Designing a minibinder for a CHC2-type zinc finger protein

A surface that mixes acidic side chains, exposed backbone and greasy patches asks several things of a binder at once. Polar groups that lose their water need new partners, while nonpolar groups need a close-fitting cover. That is the problem posed by this site on a zinc finger CHC2-type domain-containing protein from Eubacteriales. All the structures and outcomes described here come from computation, and none from experiment.

Target sequence: MEASKVIRKVHMDCPLCDKKHDVEERKRLASITIKGDKVDYEEHFFYCINADEEEREFETGAMANENLLNARNAYRVLHGLLTSEY

Starting minibinder, 92 residues: NKRLKLIKLLLKRQRYRARVMIIRAKKVAIQRNGLKADFLPSPFFDVNKMSNEEFYNYAKDKVKKLKKLGDPKYIKQAKKYLKKVKKLIKLQ

In the starting design, the binder's first helix runs from target residues P15 and D18 past E55, E59 and E43. The loop after it lies against the target's strand around I32 and its helix around L68, and the binder's third helix reaches target E55. Each variant below makes an edit to the binder and is compared with the best design so far, from which it is made.

R17K is predicted to improve binding. In the first helix, arginine forms a salt bridge with target D18. Lysine keeps that bridge and adds a hydrogen bond to the backbone of target P15, so its compact charged tip may fit better here. The edit is carried forward.

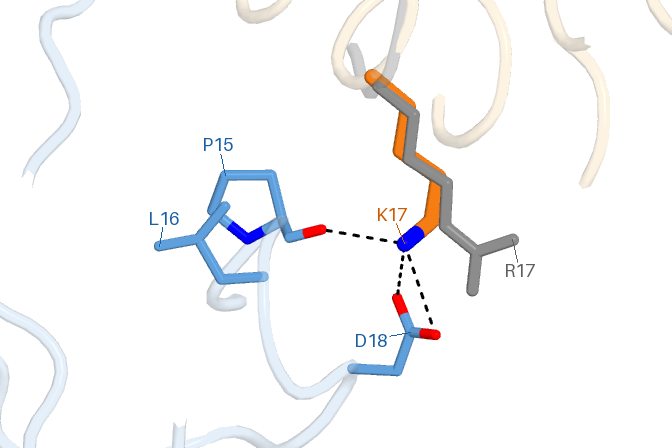
R17K, with the old side chain in gray, the new one in orange, and target residues P15, L16 and D18 in blue. Dashes in these pictures mark polar contacts in a single prediction; the text follows the consensus of the predictions, so the two can differ.

P41K is predicted to impair binding severely. The loop proline rests against target L69, whereas the lysine variant cannot be placed reliably on the target. Losing proline's rigidity or its nonpolar surface could be responsible, and proline stays.

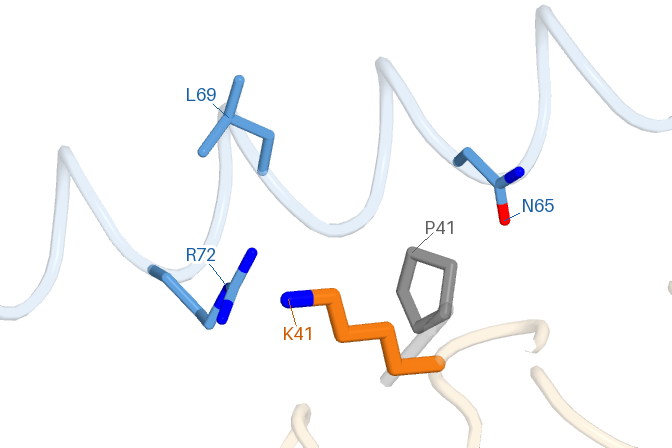
P41K near target residues N65, L69 and R72.

With K27L, predicted binding is impaired. This first-helix lysine pairs with target E43 and E59, despite the positive R28 of the target close by. Leucine finds no lasting partner and the binder sits differently, suggesting that the charge helps position the helix.

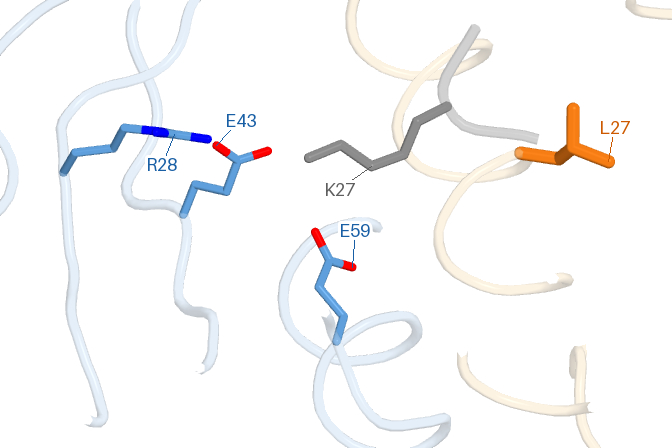
K27L with target residues R28, E43 and E59.

Y16R is expected to improve binding, and it joins R17K in the best design so far. Tyrosine, in the first helix, lies against target P15. Arginine keeps that contact, leans on target D13, hydrogen-bonds to the backbone of D13 and C14, and forms salt bridges with D13 and D18. Elsewhere, binder K12 pairs with target D13, binder K17 bonds to the backbone of target L16, and the backbone of binder D38 bonds to target R76. A polar side chain may suit this acidic patch better than an aromatic ring.

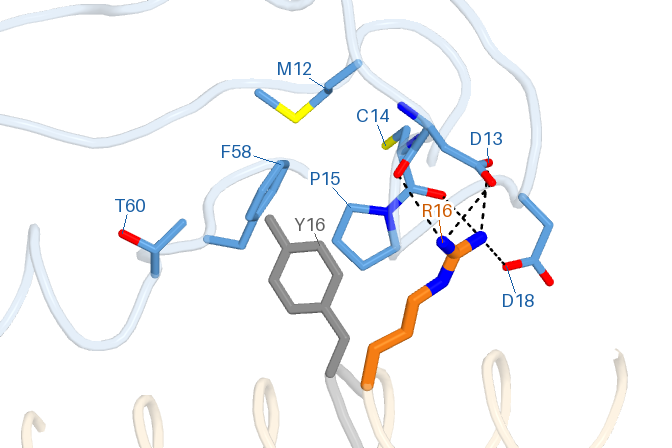
Y16R among target residues including D13, C14, P15 and D18.

R24L impairs modelled binding. From the first helix, arginine bridges to target E55 and hydrogen-bonds to the backbone of E55 and E57. Leucine's side chain can do neither and only grazes E57. Binder I23 and L40 also lose packing, and new contacts from binder F39 and Q77 apparently fail to compensate.

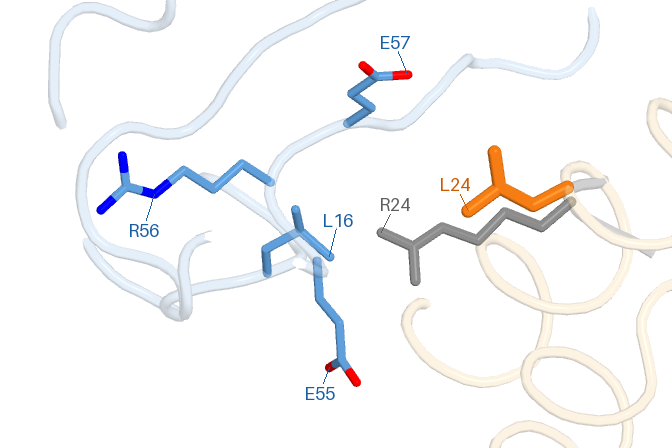
R24L beside target residues L16, E55, R56 and E57.

K73M leaves predicted binding about the same and is not kept. Methionine gives up the third helix's salt bridge to target E55 and makes no consistent contact of its own, so that bridge appears dispensable.

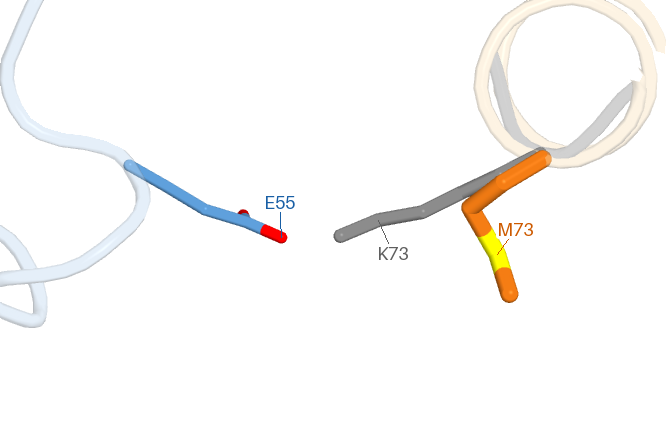
K73M and target residue E55.

For R24E, the prediction is sharply impaired binding. No dependable bound arrangement emerges. Glutamate cannot donate arginine's hydrogen bonds to the target backbone, and it would probably repel target E55 and E57, which could explain why it fares worse than leucine.

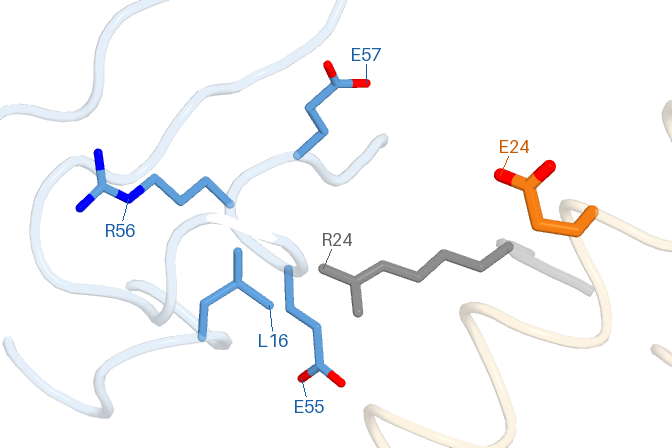
R24E with target residues L16, E55, R56 and E57.

L35I makes little difference to computed binding. Either loop residue nestles against target I32 and I34 and forms backbone-to-backbone hydrogen bonds with T33 and K35, consistent with a role that both side chains can fill. Binder D38 trades its contacts with target Y75 and its salt bridge to R76 for a bridge to target K35. Leucine is retained.

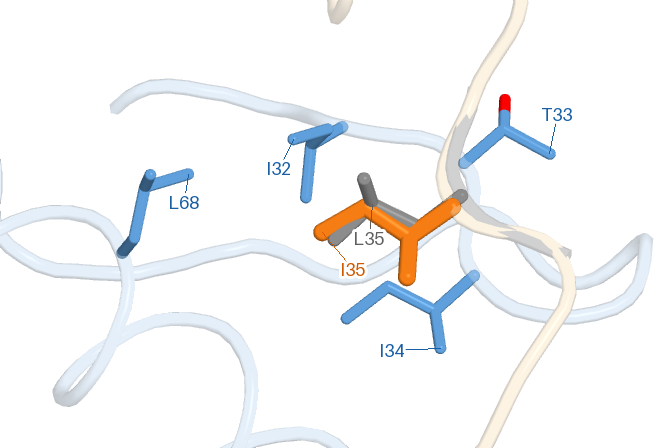
L35I against target residues I32, T33, I34 and L68.

K27E is predicted to impair binding greatly. An acid replaces the lysine that paired with target E43 and E59, and the binder's placement becomes uncertain. Taken with the leucine variant, this suggests that removing the positive charge is costly and reversing it costlier still.

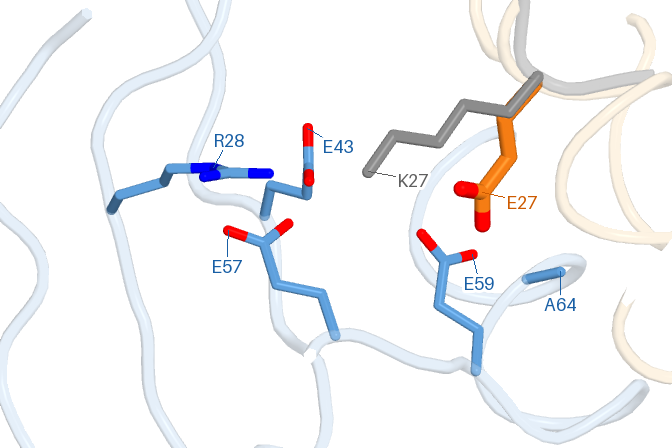
K27E, with the variant overlaid on the earlier design's pose, near target residues R28, E43, E57 and E59.

R16E is expected to impair binding. Arginine's network with target D13, C14 and D18 disappears, leaving glutamate just brushing P15. Binder R13 takes over from K12 in pairing with target D13, and other contacts shift. Repulsion from the target's aspartates is a plausible cause.

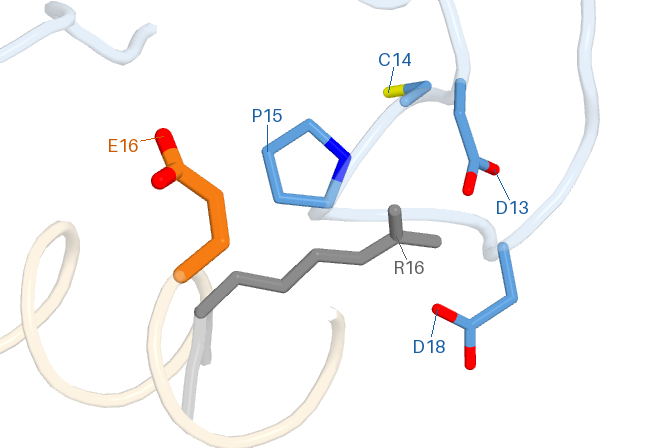
R16E beside target residues D13, C14, P15 and D18.

D38L strongly impairs binding in the prediction. The loop aspartate sits against target Y75 and holds R76 through a salt bridge and a backbone hydrogen bond. Leucine settles instead on target I34, L68 and R72. Although binder F39 and S42 gain contacts, binder I30 leaves target L68, and binder L35 loses its backbone pairing with target T33 and K35. The new greasy contact seems to come at the expense of the loop's alignment.

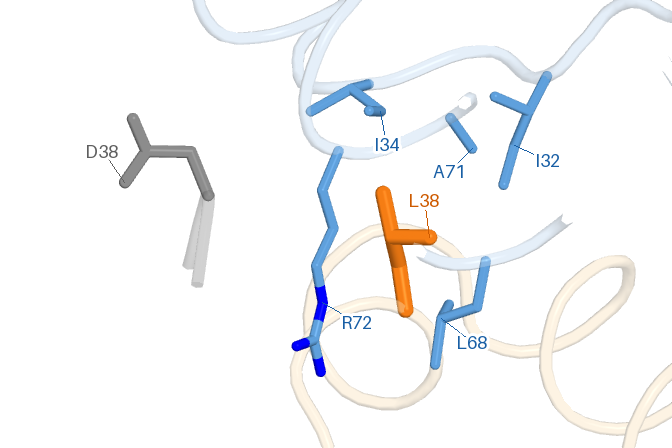
D38L, with the old binder overlaid on the new pose, near target residues I32, I34, L68 and R72.

With K68S, predicted binding is essentially unchanged. Neither lysine nor serine engages the target consistently from this second-helix position. The backbone hydrogen bond from binder D38 to target R76 drops out at no evident cost, and the edit is set aside.

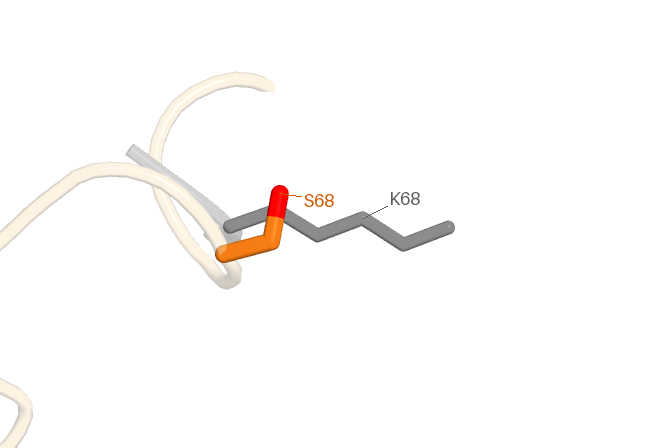
K68S, with no target residue close enough to be drawn.

R16N is predicted to bind about as well as the best design so far. Asparagine only skims target P15, giving up arginine's salt bridges and hydrogen bonds, while binder R13 replaces K12 opposite target D13. Arginine's network therefore seems inessential, and the benefit of Y16R may owe something to removing tyrosine. Arginine stays.

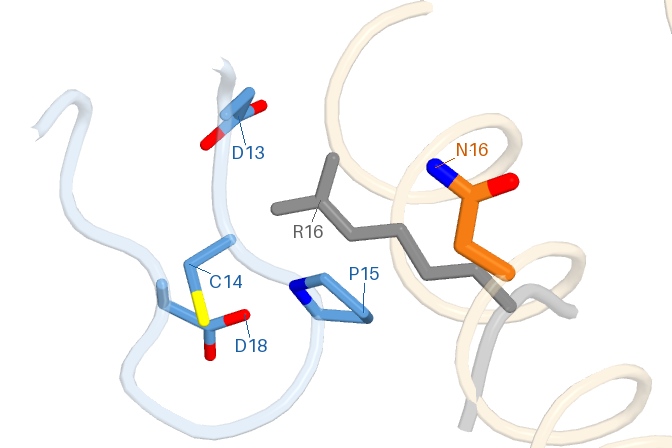
R16N with target residues D13, C14, P15 and D18.

K73R has no clear effect on modelled binding and is not adopted. Lysine's salt bridge to target E55 becomes a glancing contact, and several loop contacts rearrange. As with methionine, losing this bridge seems to matter little.

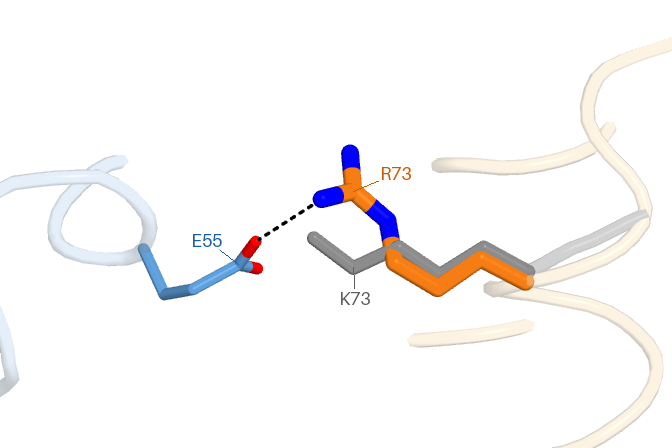
K73R near target residue E55.

Predicted binding holds level with Q77K. Glutamine in the third helix hardly reaches target E55, while lysine forms a salt bridge with it. Since binder R24 already engages that glutamate, another partner may add little. Glutamine remains.

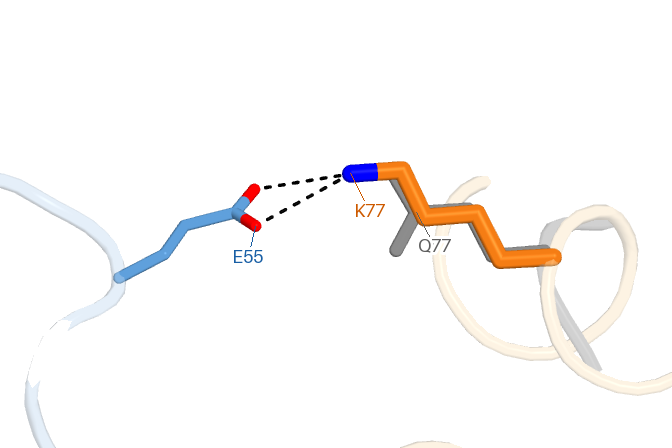
Q77K beside target residue E55.

R19F is predicted to improve binding and is carried forward. At this first-helix position, arginine and phenylalanine alike make only faint contact with target G61, so the contacts do not explain the gain.

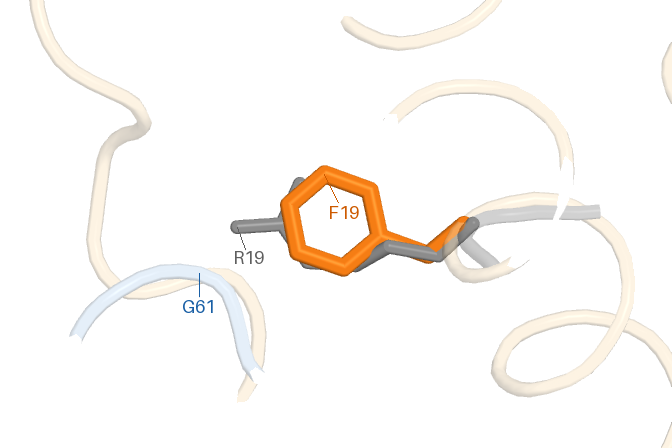
R19F and target residue G61.

F39G neither improves nor impairs computed binding appreciably. The loop phenylalanine has only a marginal contact with target R76, and glycine has no persistent one. Binder D38 loses its backbone hydrogen bond to R76. The ring appears to contribute little in this design, and the edit is not kept.

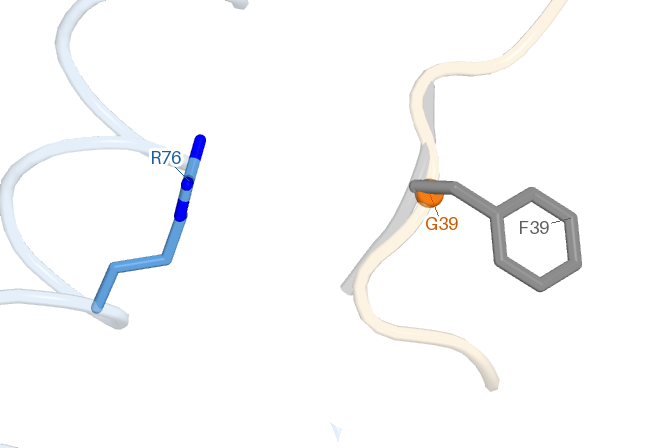
F39G near target residue R76.

The best design overall is Y16R/R17K/R19F. It is predicted to bind far better than the starting design, and its interface is modelled with confidence.

Final sequence: NKRLKLIKLLLKRQRRKAFVMIIRAKKVAIQRNGLKADFLPSPFFDVNKMSNEEFYNYAKDKVKKLKKLGDPKYIKQAKKYLKKVKKLIKLQ

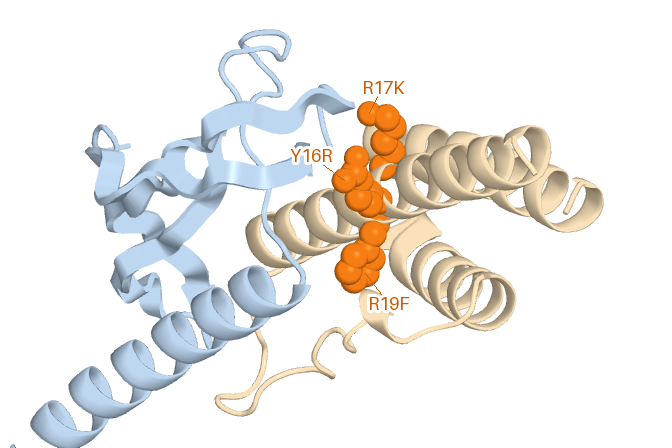
The whole final complex, with the target in pale blue, the binder in pale orange, and the side chains of Y16R/R17K/R19F as orange spheres.

For this target, the predictions favor a helix that presents positive side chains to the acidic residues and nearby backbone. The clearest preferences are binder R24, facing target E55 and the backbone of E57, and binder K27, pairing with target E43 and E59. Near the target's D13 and D18, binder position 17 does better with lysine than arginine, and position 16 does about equally well with arginine or asparagine. Phenylalanine is favored over arginine at binder position 19, for reasons that remain unclear.

Packing completes the modelled interface. Binder V20 covers target P15 and F58, binder I23 lies on E59 and T60, and binder I30, L40 and P41 gather around target L68. In the binder's loop, the predictions favor leucine or isoleucine at 35 with its backbone paired to the target, aspartate at 38, and proline at 41. Binder positions 39, 68, 73 and 77 tolerate the edits tried. The choices to avoid, according to the predictions, are leucine and especially glutamate at 24 or 27, tyrosine or glutamate at 16, leucine at 38, and lysine at 41.